The surface this antibody Fv covers is mostly helical, with a little loop, and mixes alanines and leucines with charged and aromatic side chains. It belongs to an HPt domain-containing protein from Janthinobacterium sp. AD80. None of these binders has been made or tested; the structures and binding effects are all predictions.

Target sequence: MFGEDRLVQGEILALFVAETRDRLAGIAHALRYARMASARVLEQEIFDTSTALGLVQLRQLSGAAVHASFNNDIEAQRRLHADLLMALEVLSSAVTQLQQPQLYEDRRRDTESQR

Starting Fv: VH: EVQLVESGGGLIQPGGSLRLSCAASGLTLSSYWMSWVRQAPGKGLEWVSVIYGNIFISYADSVKGRFTISRDNSKNTLYLQMNSLRAEDTAVYYCARLDGPPDSWGQGTLVTVSS VL: DIQMTQSPSSLSASVGDRVTITCQASQDDEYILNWYQQKPGKAPKLLIYDANKLHTGVPSRFSGSGSGTDFTFTISSLQPEDIATYYCQQESWRNYTFGQGTRLEIK

The predicted pose of the binder on its target:
């Protein structure tokens, strides 16, 4: 049961990472053209999905970005976008370990015990 | 001021591979939406691929799975790896910054795929 | 994905004429609509971005209008140096699509 829950969690988080990376690209594009409403739609989607998955840092950053979009604060939007990218890359690295480390660790342990 | 210089074009047989390079000066490639755009002889412009920072890559459907866009930041050079080439890939290939104004384009490099 | 259809595919006009080129997207989506000029043997260059904004240094005889799926590019008084092929182009962060082009010649 743990292994199945871990695999399902890893698959869900990997999908979230891929979708959020796409949304962050769209936010960057919208900010390029000062399309604050378009950026806000994508920021809200990150907020909603990170909230559903309990990803507190991404939720807090995306919520701040939504607020900054209503204030037309382009400089805050750029800073928050960079912070969101950084937080996402930390999550992406963790998700990569979830998907592969159990098989690698089992093989390593078996090799070491047969010394 | 800004210069984009493509290289690596040539004559290749169907099924072959080529790597195109685009050396940039006067701009930092990782900061912009950078594209490959091709133009078959006597035909219109066709977008091929885009890369933005470390977050986003996209391809036209006609080249997905065969072409790979990449960037070497230390050399400030954009690449297009083209595999499984077909006659319909015959075109002048442009490296371009398509990131709103100002746009920047290279001179193009000709790829001919013929037996 | 989105297809961009330009009309006409070619046209011939006299110096001083008003020239109109249209571009229709196959679906309405959030994208940026741009217009490019390409002279023979040269790379394209941007004239109009975001439907109606004139790029710096582009003569004021060039203009763009439209929204949704229907866009228009206008040259108010055609000049000899305007011989070129004109492309509309949509951009989103996921892809870019050019129209098939409109070849403009002087009578």
């Amino acid at each position: 049961m743990f292994g199945e829950d871990r695999l399902v969690q890893g698959e869900i988080l990997a999908l979230f990472v891929a979708e959020t990376r796409d949304r962050l690209a769209g936010i960057a594009h919208a900010l390029r053209y000062a399309r604050m409403a378009s950026a806000r739609v994508l920021e809200q989607e990150i907020f909603d999905t990170s909230t559903a998955l309990g990803l507190v840092q991404l939720r807090q950053l995306s919520g701040a970005a939504v607020h900054a979009s209503f204030n037309n604060d382009i400089e805050a939007q750029r800073r928050l976008h960079a912070d969101l990218l950084m937080a996402l890359e930390v999550l992406s690295s963790a998700v990569t370990q979830l998907q592969q480390p159990q098989l690698y660790e089992d093989r390593r342990r078996d090799t070491e015990s047969q010394r | 001021e800004v210069q984009l210089v493509e290289s690596g074009g040539g004559l290749i047989q169907p099924g072959g591979s080529l790597r195109l390079s685009c050396a940039a000066s006067g701009l930092t490639l990782s900061s912009y939406w950078m594209s490959w755009v091709r133009q078959a002889p006597g035909k219109g412009l066709e977008w091929v691929s885009v890369i933005y920072g470390n977050i986003f890559i996209s391809y036209a459907d006609s080249v997905k799975g065969r072409f790979t866009i990449s960037r070497d930041n230390s050399k400030n050079t954009l690449y297009l790896q083209m595999n499984s080439l077909r006659a319909e890939d015959t075109a002048v290939y442009y490296c371009a910054r398509l990131d709103g104004p100002p746009d920047s384009w290279g001179q193009g490099t000709l790829v001919t795929v013929s037996s | 994905d989105i297809q961009m259809t330009q009309s006409p595919s070619s046209l011939s006009a006299s110096v001083g004429d008003r020239v109109t080129i249209t571009c229709q997207a196959s679906q309405d989506d959030e994208y940026i609509l741009n217009w490019y000029q390409q002279k023979p043997g040269k790379a394209p260059k941007l004239l109009i971005y975001d439907a109606n904004k004139l790029h710096t240094g582009v003569p004021s005889r060039f203009s763009g209008s439209g929204s949704g799926t229907d866009f228009t590019f206008t040259i108010s008084s055609l000049q000899p140096e305007d011989i070129a092929t004109y492309y509309c182009q949509q951009e989103s962060w996921r892809n870019y699509t050019f129209g098939q082009g409109t070849r403009l010649e002087i009578k």

Numbering runs sequentially along each chain, with no antibody scheme. Binder residues carry VH or VL, and the rest are the target's. At the start, VH Trp33, VH Tyr52, VH Ile55 and VH Phe56 cover the patch around Ala25 and Ala28. VL Trp93 lies across Ala25, Gly26 and His29, and VL Glu91 hydrogen-bonds to His29 and Tyr33. Salt bridges join VL Asp50 to Arg35 and VL Arg94 to Asp22.

The first candidate, bearing VH Tyr52Ala/VL Ile32Asp, is predicted to fall far below the starting design. The changes remove a ring resting on Ala28 and put a charge where isoleucine lay against Tyr33. Either could spoil hydrophobic packing, but no reliable pose emerges to show which.

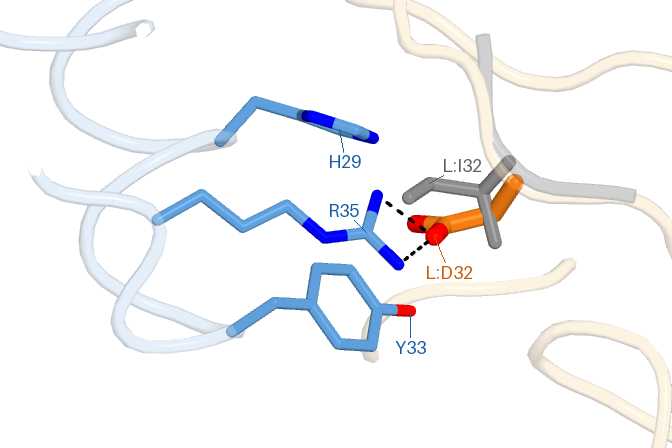
VL Ile32Asp near His29, Tyr33 and Arg35, with the old side chain gray, the new one orange and target residues blue. These views use one predicted model apiece and draw its polar contacts as dashes; the text goes by what most predictions agree on, which may be fewer bonds.

Once VH Tyr52Lys/VH Gly100Gln is made, the modelled interaction is undermined. VH Gln100 gains contacts with Arg32 and Tyr33, but VH Lys52 leaves Ala28, and VH Ile55 slips off Ala25. Covering these alanines may matter more than anything the glutamine adds.

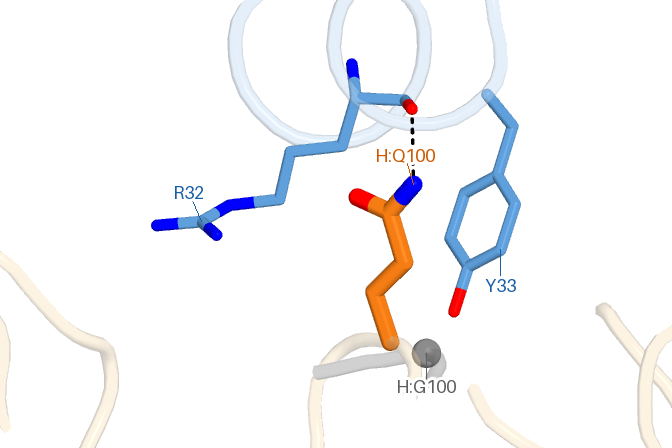
VH Gly100Gln beside the target's Arg32 and Tyr33.

With VL Ser92Asp/VL Arg94Ser, predicted affinity drops sharply. VL Ser92 only grazed His29, whereas VL Arg94 paired with Asp22. The candidate cannot be placed with confidence, so the lost salt bridge is only a plausible cause.

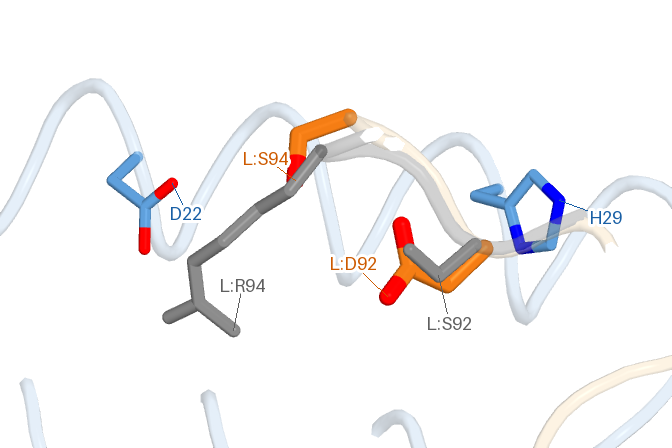
VL Arg94Ser/VL Ser92Asp laid onto the earlier pose, with Asp22 and His29.

If the binder undergoes VL Glu30Asp/VL Glu91Asp, its complex is expected to form about as readily. VL Asp30 keeps the hydrogen bond to Ser38 and adds a salt bridge to Arg35. The shorter VL Asp91 holds His29 but releases Tyr33, and VL Trp93 loses its hydrogen bonds to Asp22. Gains and losses seem to cancel, and neither change is kept.

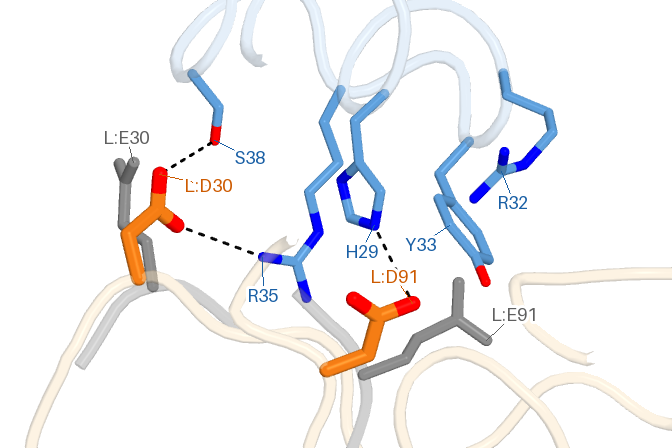
VL Glu91Asp/VL Glu30Asp among His29, Arg32, Tyr33, Arg35 and Ser38.

The binder bearing VH Pro101Asp/VL Glu91His is computed to underperform the running best, still the starting design. VH Asp101 loses a backbone hydrogen bond to Arg32, and VL His91 touches Tyr33 without bonding to it. Aspartate also gave up that Tyr33 bond, at no net cost, so losing the acid beside His29 may matter more, though neither change is isolated.

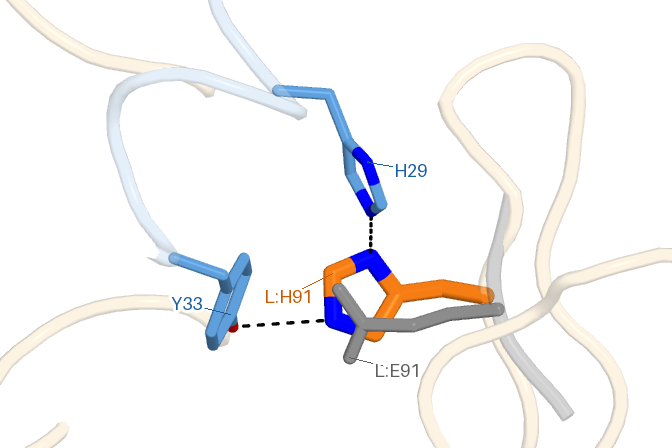
VL Glu91His with the target's His29 and Tyr33.

Once VH Trp33Phe/VH Pro101Glu is made, the predicted interaction is strengthened. Where tryptophan rested on Ala25, VH Phe33 also reaches Ala28 and His29. VH Tyr52 gains Ala25 and His81, and VH Ile55 gains Leu24. The smaller ring may let VH settle closer to the helix, although VH Glu101, with no lasting contact, could help indirectly. Both changes carry forward.

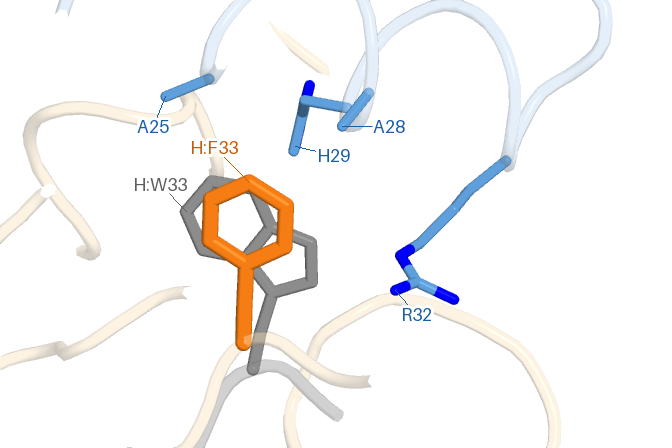
VH Trp33Phe against Ala25, Ala28, His29 and Arg32.

With VL Tyr31Leu/VL Ile32Arg, computed affinity falls below the new running best. VL Leu31 gives up only a faint contact with Arg35. VL Arg32 hydrogen-bonds to His29 but abandons isoleucine's packing against Arg35, while VH Phe33 loses His29. A long cation may be unwelcome so near the target's Arg32 and Arg35.

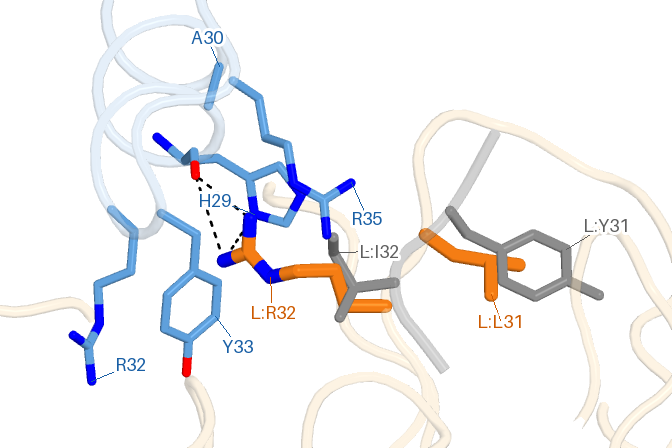
VL Ile32Arg/VL Tyr31Leu near His29, Arg32, Tyr33 and Arg35.

If the binder undergoes VH Phe56Leu/VL Ser92Asp, the complex is predicted to form more readily. VH Leu56 keeps Ala25 and drops the ring's contact with Asp22, while VL Asp92 merely brushes His29, as serine did. Several contacts disappear elsewhere, so the contacts do not explain the gain. Both changes are kept, which suggests that VL Arg94Ser was the trouble in the earlier pairing.

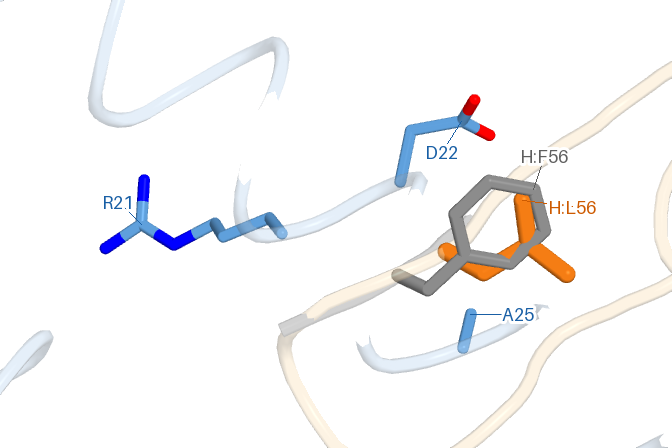
VH Phe56Leu beside Arg21, Asp22 and Ala25.

The candidate bearing VH Phe33Tyr/VL Tyr31Trp is predicted to underperform the running best by a wide margin. VH Tyr33 hydrogen-bonds to the backbone of Ala25 but leaves His29, and VH Tyr52 loses Ala25. Accommodating the hydroxyl may disturb a close fit, though VL Trp31, which finds no stable partner, could share the blame.

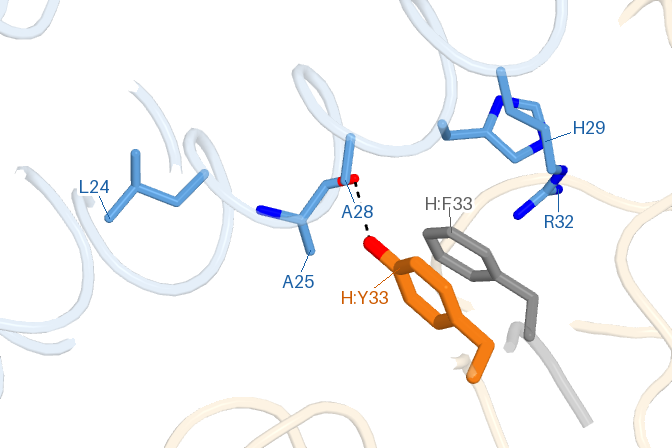
VH Phe33Tyr with Leu24, Ala25, Ala28, His29 and Arg32.

Once VH Phe33Trp/VH Ile55Leu is made, the modelled interaction is severely undermined. The restored tryptophan trades Ala28 for Ala25, while VH Leu55 touches the same residues as isoleucine. Ring size is again a suspect, but leucine's different branching could also cost something the contacts do not reveal.

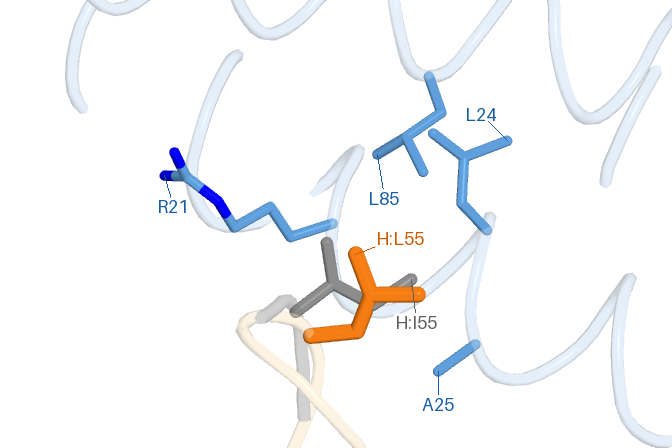
VH Ile55Leu among Arg21, Leu24, Ala25 and Leu85.

With VH Ile55Trp/VL Arg94Lys, expected affinity decreases steeply. VH Trp55 bonds to the backbone of Arg21 but loses Leu24 and Ala25, as though too bulky for isoleucine's niche. VL Lys94 keeps the charge yet scarcely reaches Asp22, and VL Trp93 loses its hydrogen bonds there too. A lone amine seems a poor substitute for arginine's broad guanidinium.

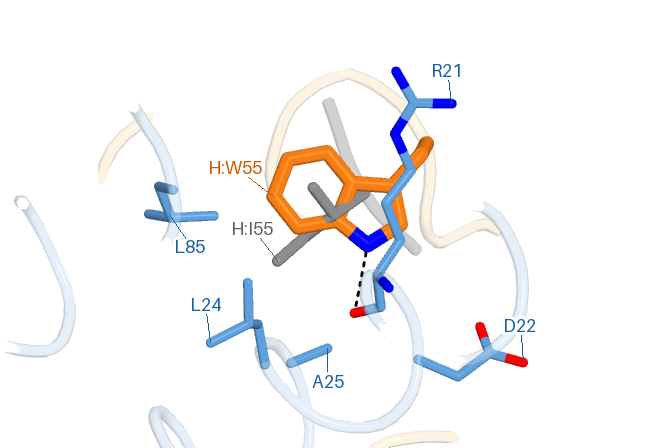
VH Ile55Trp with Arg21, Asp22, Leu24, Ala25 and Leu85.

If the binder undergoes VL Asp50Glu/VL Arg94Asn, its complex is expected to form far less readily. The salt bridges to Arg35 and Asp22 both vanish, although glutamate retains the negative charge. The pose shifts, taking VH Phe33 and VH Tyr52 off Ala28, which suggests that these charge pairs keep the Fv in register.

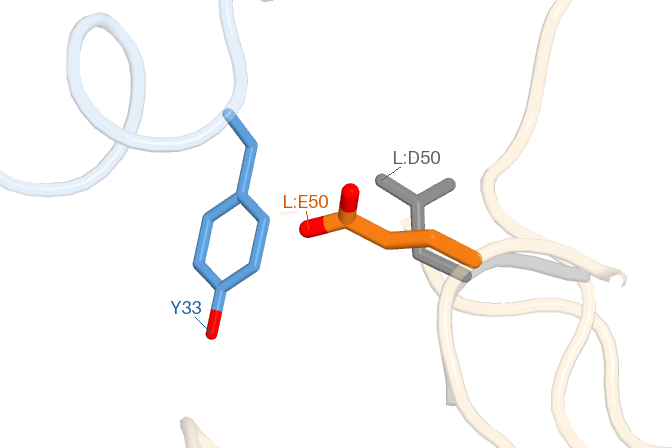
VL Asp50Glu near the target's Tyr33, with the old binder laid onto the new pose.

The binder bearing VL Asn34Val/VL Asp50Gly is computed to do far worse than the running best. VL Asn34 only skimmed Tyr33, but glycine removes the carboxylate that held Arg35. That loss is the likelier cause, though there is no dependable pose to inspect.

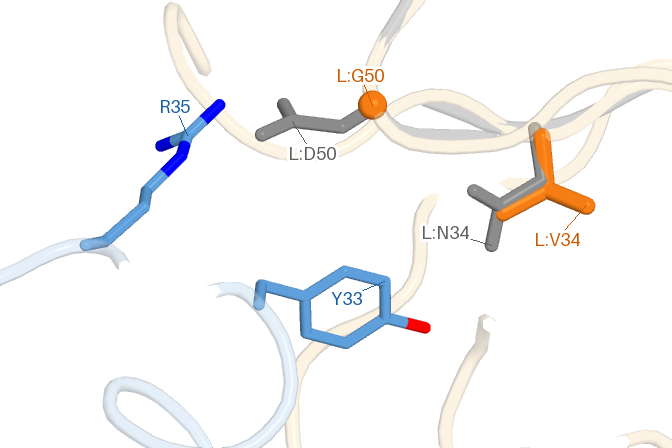
VL Asp50Gly/VL Asn34Val laid onto the earlier pose, with Tyr33 and Arg35.

Once VL Glu30Asp/VL Asp92His is made, the predicted interaction is greatly weakened, again without a convincing pose. VL Glu30 had a backbone hydrogen bond to Arg35, and VL Asp92 hardly met His29. Since VL Asp30 was tolerated in an earlier pairing, suspicion falls on the histidine, for reasons the contacts leave unclear.

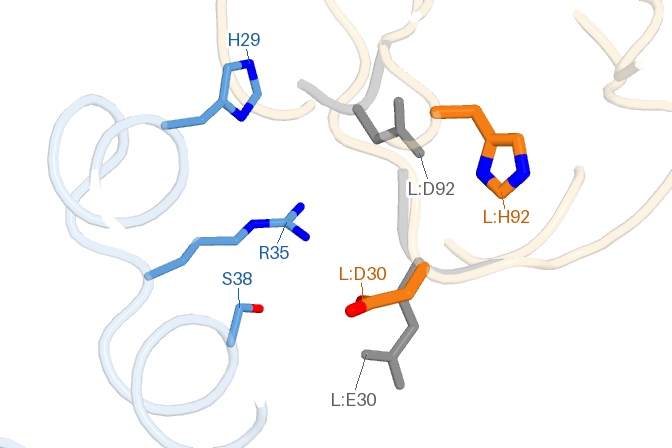
VL Glu30Asp/VL Asp92His laid onto the earlier pose, with His29, Arg35 and Ser38.

With VH Gly53Leu/VH Pro102Leu, predicted affinity rises above the running best. VH Leu53 meets Leu85 where glycine had no steady partner, and neighbouring VH Asn54 gains a hydrogen bond to Glu89. VH Leu102, like the proline, stays off the target, but VH Arg97 no longer crowds the like-charged Arg32. Wider hydrophobic cover and less repulsion may both contribute, and both changes are kept.

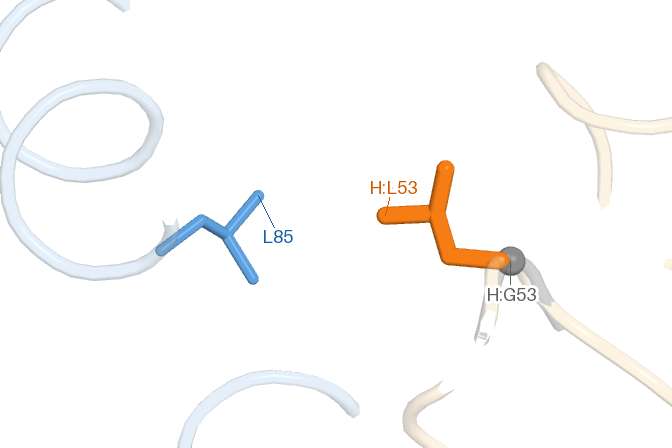
VH Gly53Leu beside the target's Leu85.

That candidate is the overall best, with a confidently modelled interface, and is predicted to bind far better than the start. It carries VH Trp33Phe/VH Gly53Leu/VH Phe56Leu/VH Pro101Glu/VH Pro102Leu and VL Ser92Asp.

Final Fv: VH: EVQLVESGGGLIQPGGSLRLSCAASGLTLSSYFMSWVRQAPGKGLEWVSVIYLNILISYADSVKGRFTISRDNSKNTLYLQMNSLRAEDTAVYYCARLDGELDSWGQGTLVTVSS VL: DIQMTQSPSSLSASVGDRVTITCQASQDDEYILNWYQQKPGKAPKLLIYDANKLHTGVPSRFSGSGSGTDFTFTISSLQPEDIATYYCQQEDWRNYTFGQGTRLEIK

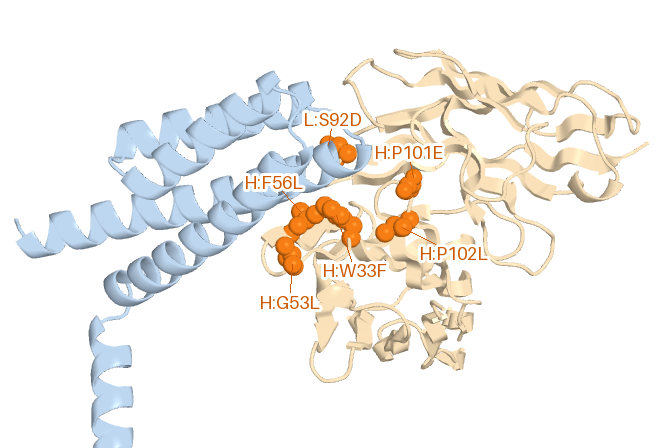
The whole final complex, target pale blue and binder pale orange, with side chains that differ from the start as orange spheres.

The predictions favor closely fitted hydrophobic side chains over Ala25, Ala28 and Leu85: VH Phe33, VH Tyr52, VH Leu53, VH Ile55 and VH Leu56. Alongside them, they favor the broad ring of VL Trp93 along the helix, nonpolar VL Ile32 against Tyr33, and an acid at VL position 91 facing His29. The target's charges are best met by VL Arg94 at Asp22, VL Asp50 at Arg35 and, in the final model, VH Asp99 at Arg32.

Because the changes came in pairs, preferences at single positions remain inferences. Still, the predictions argue against rings larger than phenylalanine at VH position 33, replacing VH Tyr52 or VH Ile55, and putting either charge at VL position 32. They particularly favor leaving VL Asp50 and VL Arg94 alone, since every candidate that alters either fares far worse, even when the charge is conserved.